Nanobody design against non-histone chromosomal protein 6

Our target was non-histone chromosomal protein 6, from leotiomyceta: MPKEAKAKKAPKGRTEKKKKDPNAPKRGLSAYMFFANEQRENVREENPGITFGQVGKVLGERWKALNDKQRTPYEAKAAQDKKRYEDEKASYNADAEEEESS

The starting nanobody, numbered sequentially rather than by an antibody scheme, was: QVKLQESGGGLVQPGESLTLSCAVSVRDFDLYDVGWYRQAPGKQREMVASIDINGKTYYLDSVKGRFTVSRDNTKNTVKLQMNSLKPEDTAIYYCNALLLADGEAYEYWGQGTQVTVSS

Predicted complex (target, then binder):
């Protein structure tokens, strides 16, 4: 279903004060990203000289092989980080609105 | 679309320094691991230095102490400071960006920039 949110070039928001702002909240990491960050060093230690692409392939294969129990700690980290991001984003937007109110 | 543009290559004498820069055309640059690879004629491409989304850096043993990788997430750039250059550092240097998402690896390459260290 095509909506404006599916445009290849996302519409720019009207909150341009957020561009290049180092204090803007960082987006949350996915469960896979937490897994990959935790296991990246192990893959490199087991495979000296391995390339980025090969590390990614190994990590992707290991992720897909996990069962639900093995994924649960990473899903918990992702949920916690998503809540962190949403809380920080709400505070960031509220502060920006107060500064721009007239 | 993801686009990587390297700059800063050139011809230098042994012992001199160069700074390579890579501009990465993405919205969520802080979600990409970025690295520098090099390839000399007749050799396999090798990773020289990389910096992940958490800022952790990795270096090829032969460049440790001479090369420093850094990133600027507000400018979407990664830099490679190359000090004490040697003839064996002569190669085409490539910027590489990696996005790990949904169990997949999405890898993107720049066109490369030539570094030549005269003997």
């Amino acid at each position: 279903m095509p909506k404006e949110a599916k445009a290849k070039k996302a519409p720019k928001g009207r909150t341009e004060k957020k561009k290049k702002d180092p204090n803007a909240p960082k987006r949350g990491l996915s469960a896979y990203m937490f897994f990959a960050n935790e296991q990246r060093e192990n893959v490199r230690e087991e495979n000296p000289g391995i390339t980025f692409g090969q590390v990614g392939k190994v990590l992707g294969e290991r992720w897909k092989a996990l069962n639900d129990k093995q994924r649960t700690p990473y899903e918990a980290k992702a949920a916690q980080d998503k809540k962190r991001y949403e809380d920080e984003k709400a505070s960031y937007n509220a502060d920006a609105e107060e500064e721009e109110s007239s | 679309q993801v686009k990587l543009q390297e700059s800063g290559g050139g011809l230098v004498q042994p012992g001199e320094s160069l700074t390579l820069s890579c501009a990465v055309s993405v919205r969520d640059f802080d979600l990409y691991d970025v690295g520098w690879y090099r390839q000399a004629p007749g050799k396999q491409r090798e990773m020289v230095a990389s910096i992940d989304i958490n800022g952790k850096t990795y270096y090829l043993d032969s460049v440790k102490g001479r090369f420093t990788v850094s990133r600027d997430n507000t400018k979407n750039t990664v830099k490679l400071q190359m000090n004490s250059l040697k003839p064996e550092d002569t190669a085409i240097y490539y910027c590489n960006a990696l996005l790990l998402a949904d169990g997949e690896a999405y890898e993107y390459w720049g066109q490369g920039t030539q570094v030549t260290v005269s003997s």

However plausible they seem, the structures and binding effects described here were computed, not measured.

We began with G35E+L98R on the starting design, our first reference. G35 in CDR1 grazed the target's F52, and L98 in CDR3 packed against it. Predicted affinity was essentially unchanged, so the reference stayed. E35 found no steady partner, while R98 still lay against that ring, probably through its aliphatic stem. The pose shifted, and the binder's L100 and A105 gained contacts with the ring as D33, Y37 and S50 lost theirs.

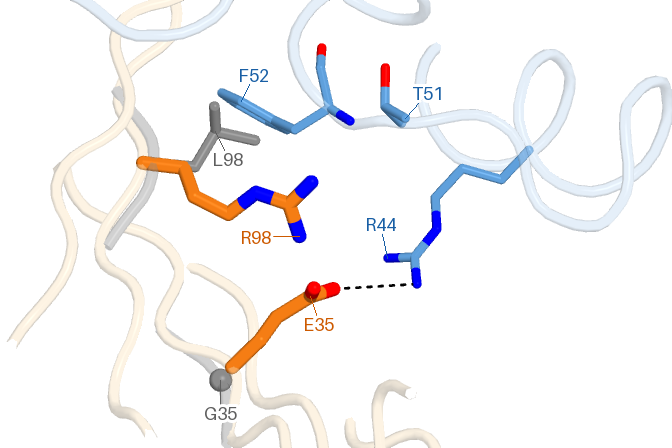
L98R+G35E near target R44, T51 and F52, with the old binder overlaid on the new pose, old side chains gray, new ones orange and target residues blue. Each close-up shows one of several predicted models, with close polar atoms joined by dashes; a bond that most other predictions lack is treated as absent in the text.

Next came Y58E+L100P+G103Y. In CDR2, Y58 rested on the target's R44. In CDR3, L100 packed on target Y32 and A36, and G103 skimmed target Y32, G60, W63 and K64. Predicted affinity fell sharply, and no reliable pose emerged. Proline restricts the backbone, so it may have distorted CDR3.

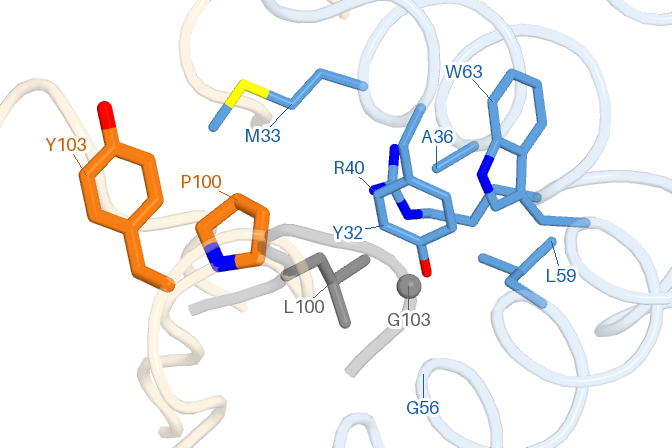
L100P+G103Y near target Y32, A36 and W63.

Candidate three, L98P+G103R+A105S, changed the leucine on target F52, that same glycine, and an alanine lying against target G56. It came out far lower in predicted affinity, with its placement unresolved. Here too, a proline could have bent the loop out of shape.

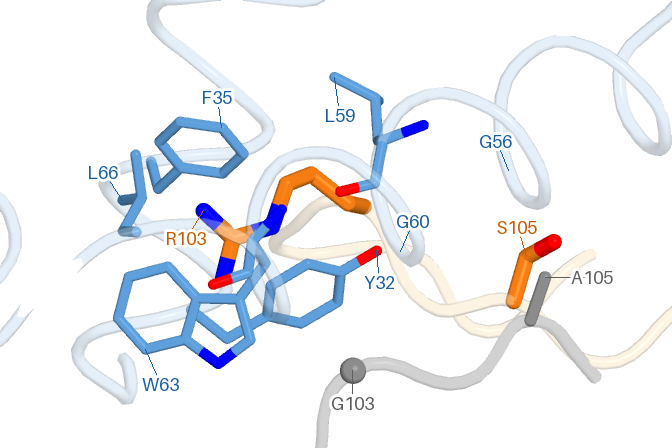
G103R+A105S overlaid on the reference pose, near target Y32, G56 and W63.

I53L+Y58K altered CDR2, where I53 packed on the target's N37 and Y58 on its R44. Predicted affinity was lower, and the pose was uncertain. A lysine beside an arginine might be repelled, though the leucine could also have contributed.

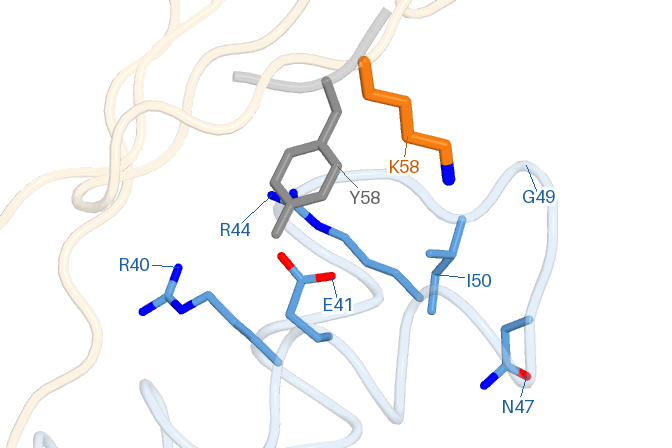
Y58K near target R40, E41 and R44.

In G35R+D52N+Y58R+A105V, the outgoing G35 and D52 lightly touched target F52 and R40, respectively, while Y58 and A105 packed on target R44 and G56. The result was a much lower predicted affinity and no dependable pose. Adding positive charge and removing an acid near the target's arginines was a possible cause.

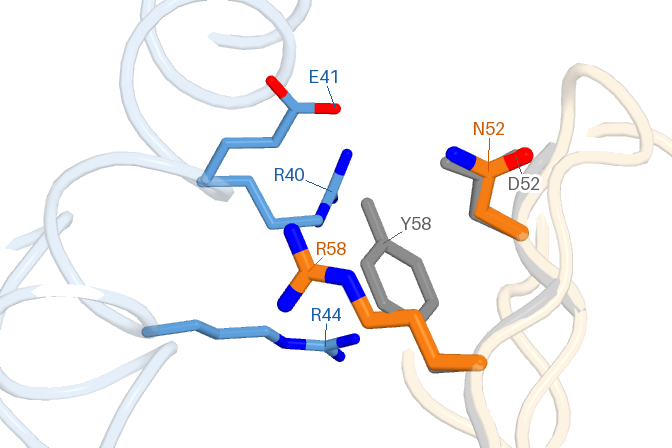
Y58R+D52N overlaid on the reference pose, near target R40, E41 and R44.

Then came D52Y+I53F+N54S+L100Y. D52 had brushed target R40, I53 had packed on target N37 with N54 just reaching it, and L100 had covered target Y32 and A36. Predicted affinity rose, and this became the reference.

The binder's Y52 now packed on target R40 and F52. Its F53 spread across target L29, M33 and N37, Y100 extended to target L59, and S54 stayed peripheral. Elsewhere, binder L31 met target M33, T74 met target P22, and N76 hydrogen-bonded to target K20, while K56 stopped packing on target E41. The broad rings probably covered the helices more fully, although we could credit no single change.

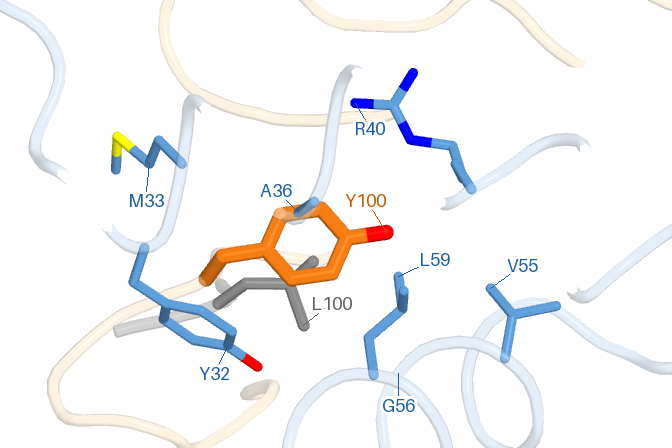
L100Y near target Y32, A36 and L59.

D30S+Y52D+Y58E+Y100F changed D30, at the edge of target K26, along with the tyrosines on target R40 and F52, on R44, and on Y32, A36 and L59. Predicted affinity dropped steeply, leaving no trustworthy pose. Losing the ring at binder position 52 may have mattered, but the role of the Y100 hydroxyl could not be separated out.

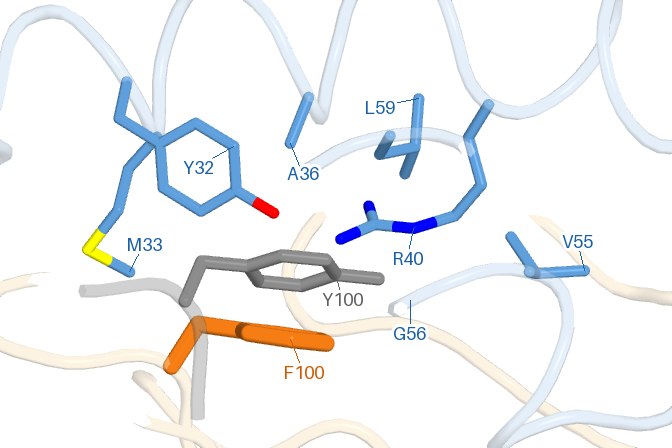
Y100F near target Y32, A36 and L59.

Candidate eight was L31Q+D33E+Y58W+G103Y. L31 packed on target M33, D33 formed a salt bridge with target R40 and touched F52, Y58 lay on target R44, and G103 hovered near target W63 and its neighbors. This gave a lower predicted affinity.

Yet Q31, E33 and W58 kept those partners, Q31 added a hydrogen bond to the backbone of target G28, and Y103 packed on target Y32, W63 and K64. Binder Y37 shifted its packing from target T51 to F52. The contacts did not explain the decline, a reminder that extra touching need not help.

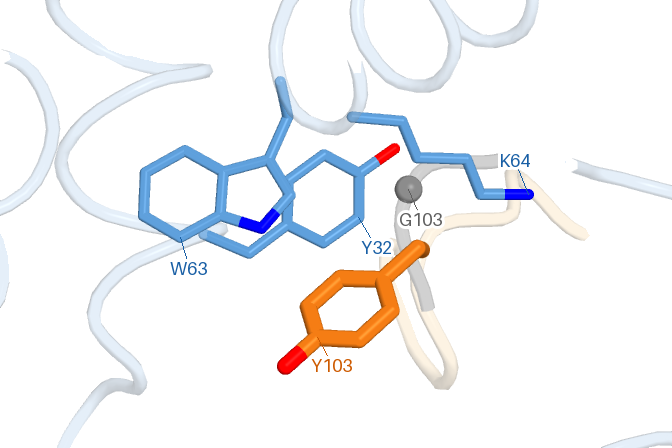
G103Y near target Y32, W63 and K64.

With D30E+Y58G+L98V+A101P, we had changes at the packing contacts with target R44 (Y58) and F52 (L98), and at faint ones with target K26 (D30) and Y32 (A101). Predicted affinity was far lower, and the binder had no clear placement. Valine may have been too short for the target's ring, or proline may have strained CDR3.

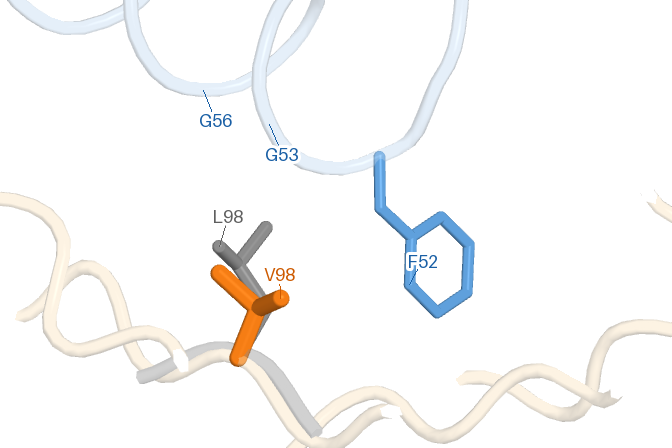
L98V overlaid on the reference pose, near target F52, G53 and G56.

Y100R+G103E put charges in place of the tyrosine on target Y32, A36 and L59 and the glycine near target W63. A large fall in predicted affinity followed, without a credible pose. That largely nonpolar patch was probably a poor place to bury a charge.

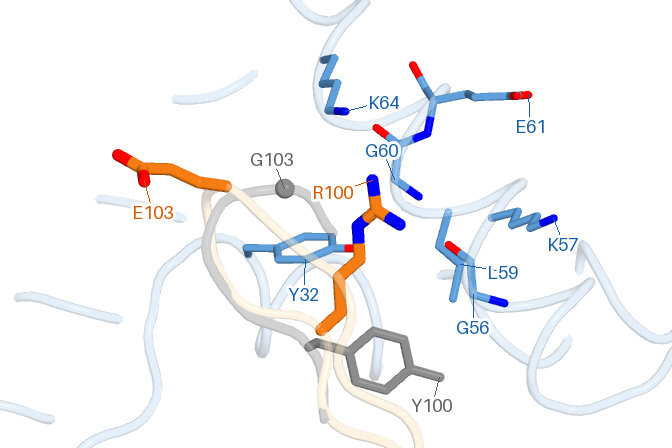
Y100R+G103E overlaid on the reference pose, near target Y32, L59 and K64.

F53I+Y58L replaced the ring on target L29, M33 and N37 and the one on target R44. Predicted affinity ended up much lower, with the pose unsettled. Isoleucine kept the hydrophobicity but probably lacked phenylalanine's reach.

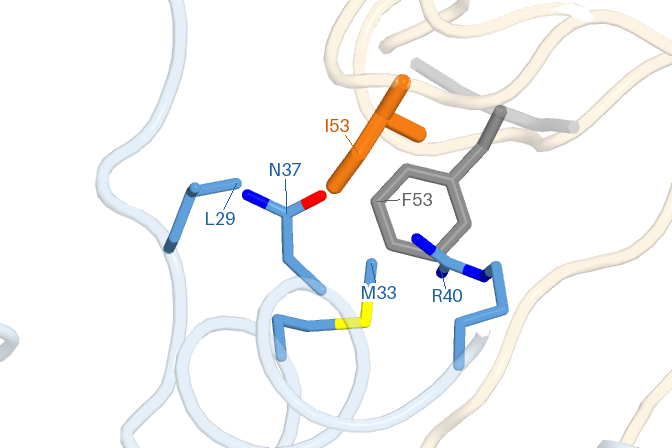
F53I near target L29, M33 and N37.

Y52E+F53I+Y58N+Y100L removed those same rings, plus Y52 from target R40 and F52, and Y100 from target Y32, A36 and L59. Here predicted affinity plunged, and no convincing complex formed. The loss of so much aromatic surface was the likely reason.

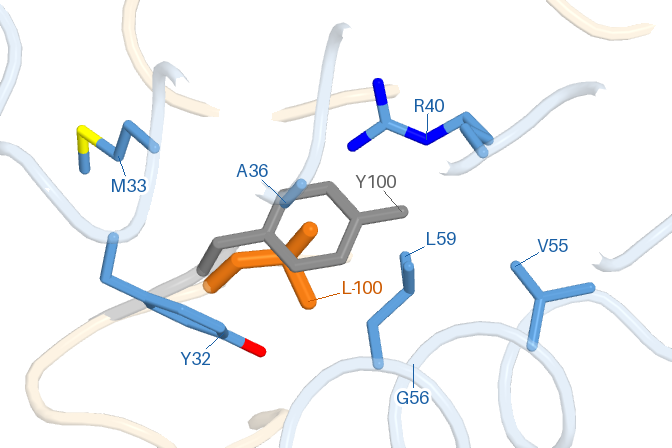
Y100L near target Y32, A36 and L59.

Candidate thirteen combined D30S+Y58N+A101I. D30 and A101 only grazed target K26 and Y32, while Y58 packed on target R44. Predicted affinity was higher, and we carried all three changes forward as the reference.

S30 had no steady contact, N58 just reached target E41, I101 still only brushed target Y32, and binder Y37 stopped packing on target T51. Nothing there accounted for the gain. But Y58 was evidently dispensable in this setting, and since D30S and Y58N had each appeared in a much weaker prediction, their companions were probably responsible for those losses.

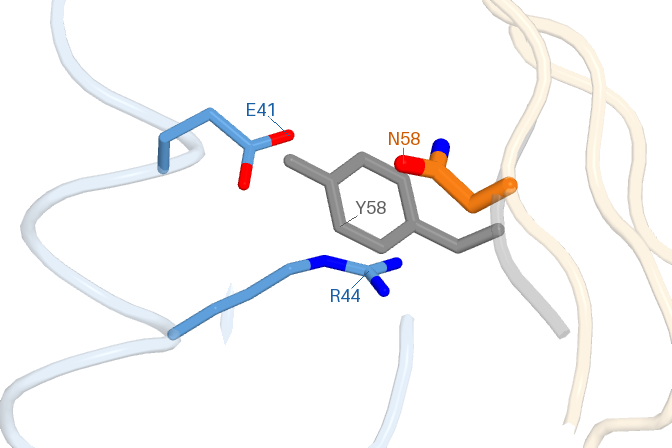
Y58N near target E41 and R44.

D28E+F53I+Y100N lengthened a CDR1 acid that formed a salt bridge with target R27, and replaced the rings on target L29, M33 and N37 and on Y32, A36 and L59. Predicted affinity sank a long way, with no reliable pose. Since glutamate kept the charge, the missing rings were the likelier explanation.

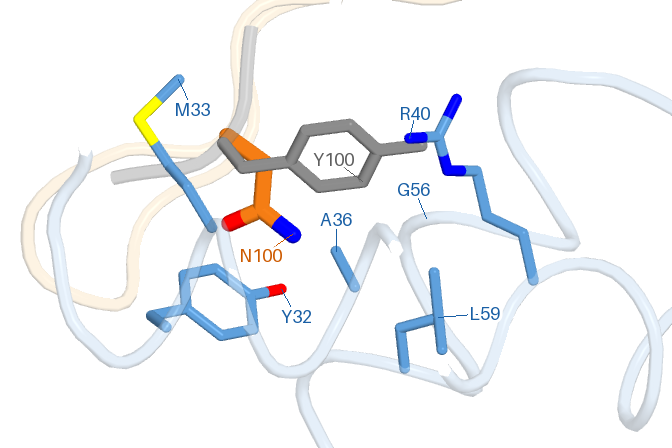
Y100N overlaid on the reference pose, near target Y32, A36 and L59.

D28Y+L98V+G103L changed that same acid, the leucine on target F52 and the glycine near target W63. The candidate was far lower in predicted affinity and could not be placed with confidence. Tyrosine could not supply the salt bridge, and the other changes may have cost CDR3 reach or flexibility.

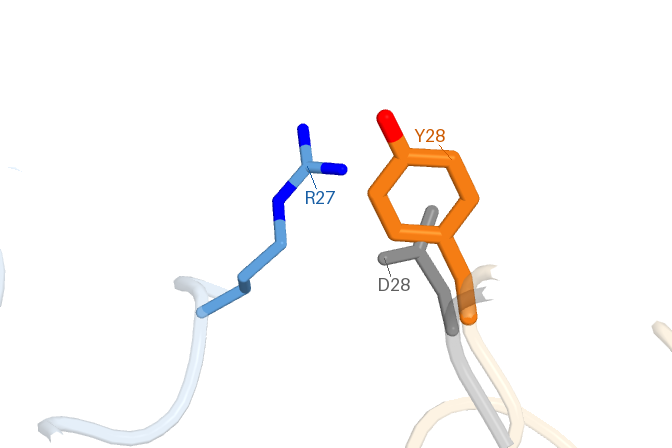
D28Y overlaid on the reference pose, near target R27.

In F53L+N96M+E104S, F53 had covered target L29, M33 and N37, N96 in CDR3 had packed on target F52, and E104 had formed a salt bridge with target K64. Predicted affinity decreased greatly, and the pose was doubtful. Giving up a ring and a charge pair together may have been too costly.

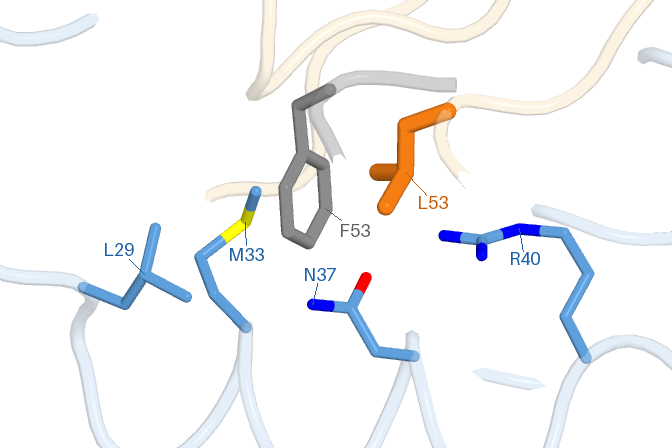
F53L near target L29, M33 and N37.

A105S+Y106S placed two serines in CDR3, where A105 packed on target G56 and Y106 had no steady partner. Predicted affinity went up, making this the reference. S105 only skimmed target G56 and K57, and S106 stayed clear of the target. The contacts offered no explanation, though small polar residues might have suited the loop's shape or exposure. A105S alone thus seemed an unlikely cause of candidate three's decline.

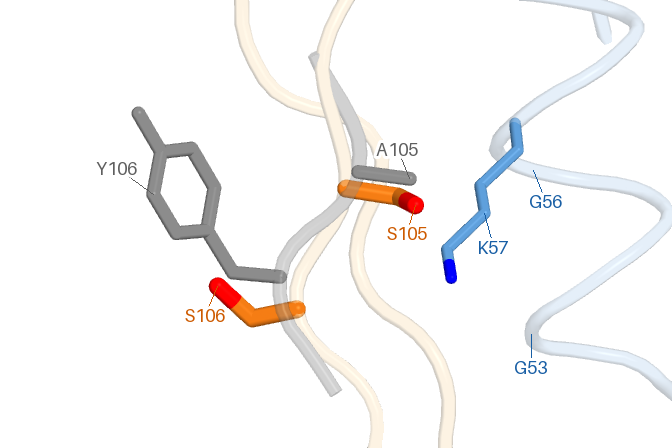
A105S+Y106S near target G53, G56 and K57.

F53I+Y100L+S105A restored the starting residues at the rings on target L29, M33 and N37 and on Y32, A36 and L59, and at the serine near target G56 and K57. Predicted affinity was much lower, with no dependable pose. This again suggested that aliphatic side chains covered those patches less well.

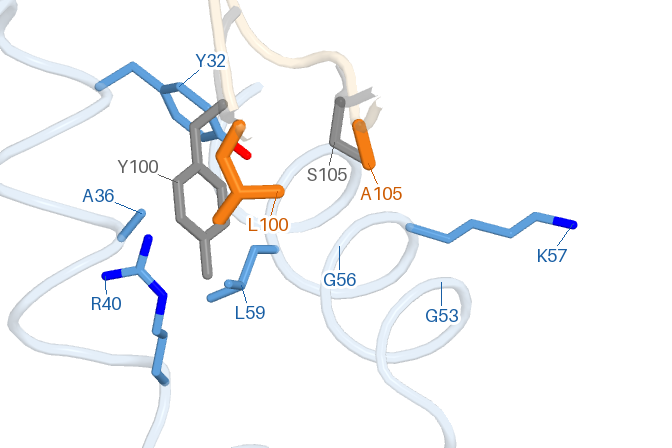
Y100L+S105A near target Y32, A36, G56 and L59.

L98V+Y100E+D102L changed the leucine on target F52, the tyrosine on target Y32, A36 and L59, and an aspartate brushing target Y32 and W63. Predicted affinity fell heavily, and the placement was unresolved. An acid probably suited the tyrosine's patch poorly, and the shorter valine may have added to the loss.

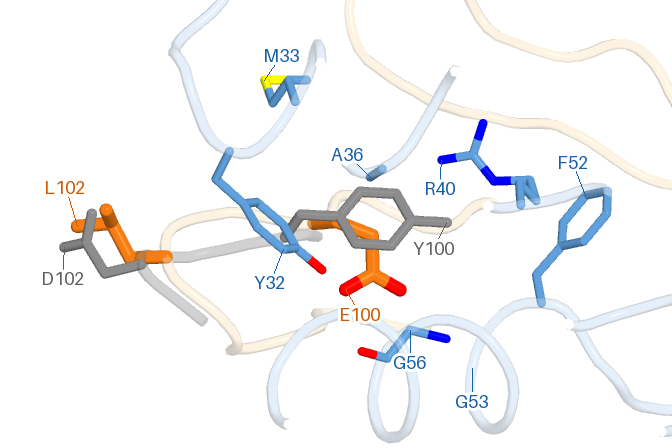
Y100E+D102L near target Y32, A36 and G56.

The best design overall was candidate seventeen, carrying D30S+D52Y+I53F+N54S+Y58N+L100Y+A101I+A105S+Y106S. Its predicted affinity was far higher than the starting design's, and its interface was modelled with moderate confidence.

Its sequence was: QVKLQESGGGLVQPGESLTLSCAVSVRDFSLYDVGWYRQAPGKQREMVASIYFSGKTNYLDSVKGRFTVSRDNTKNTVKLQMNSLKPEDTAIYYCNALLYIDGESSEYWGQGTQVTVSS

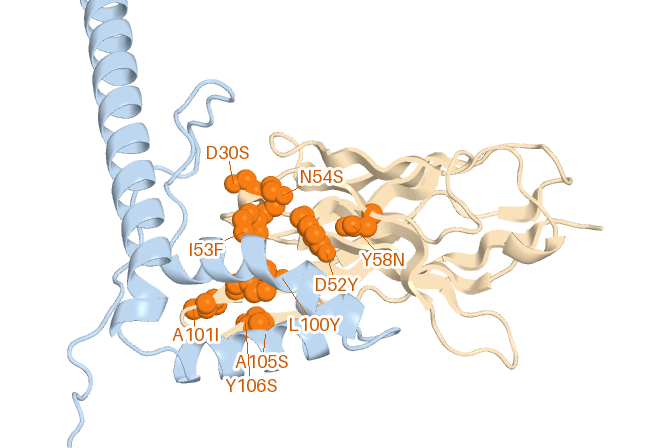
The final complex, with the target pale blue, the binder pale orange and side chains that differ from the start shown as orange spheres.

So what did this target want? The predictions favored aromatic side chains at three binder positions: Y52 on target R40, E41 and F52, with hydrogen bonds to E41 and R44; F53 on target L29, M33 and N37; and Y100 on target Y32, A36 and L59. Every candidate that replaced any of them had much lower predicted affinity, although none did so in isolation.

The modelled interface also enclosed the target's F52 with binder D33, M47, S50, N96 and L98, while binder Y37 and E107 hydrogen-bonded to the backbone of target F52 and G53. Binder acids D28, D33 and E104 paired with target R27, R40 and K64, respectively. Binder positions 30, 58, 105 and 106 accepted small polar residues.

The predictions argued against shrinking or charging the three rings, removing those acids, putting proline in CDR3, shortening L98 to valine, or replacing G103. Because those changes always came with others, each remained a caution rather than a rule.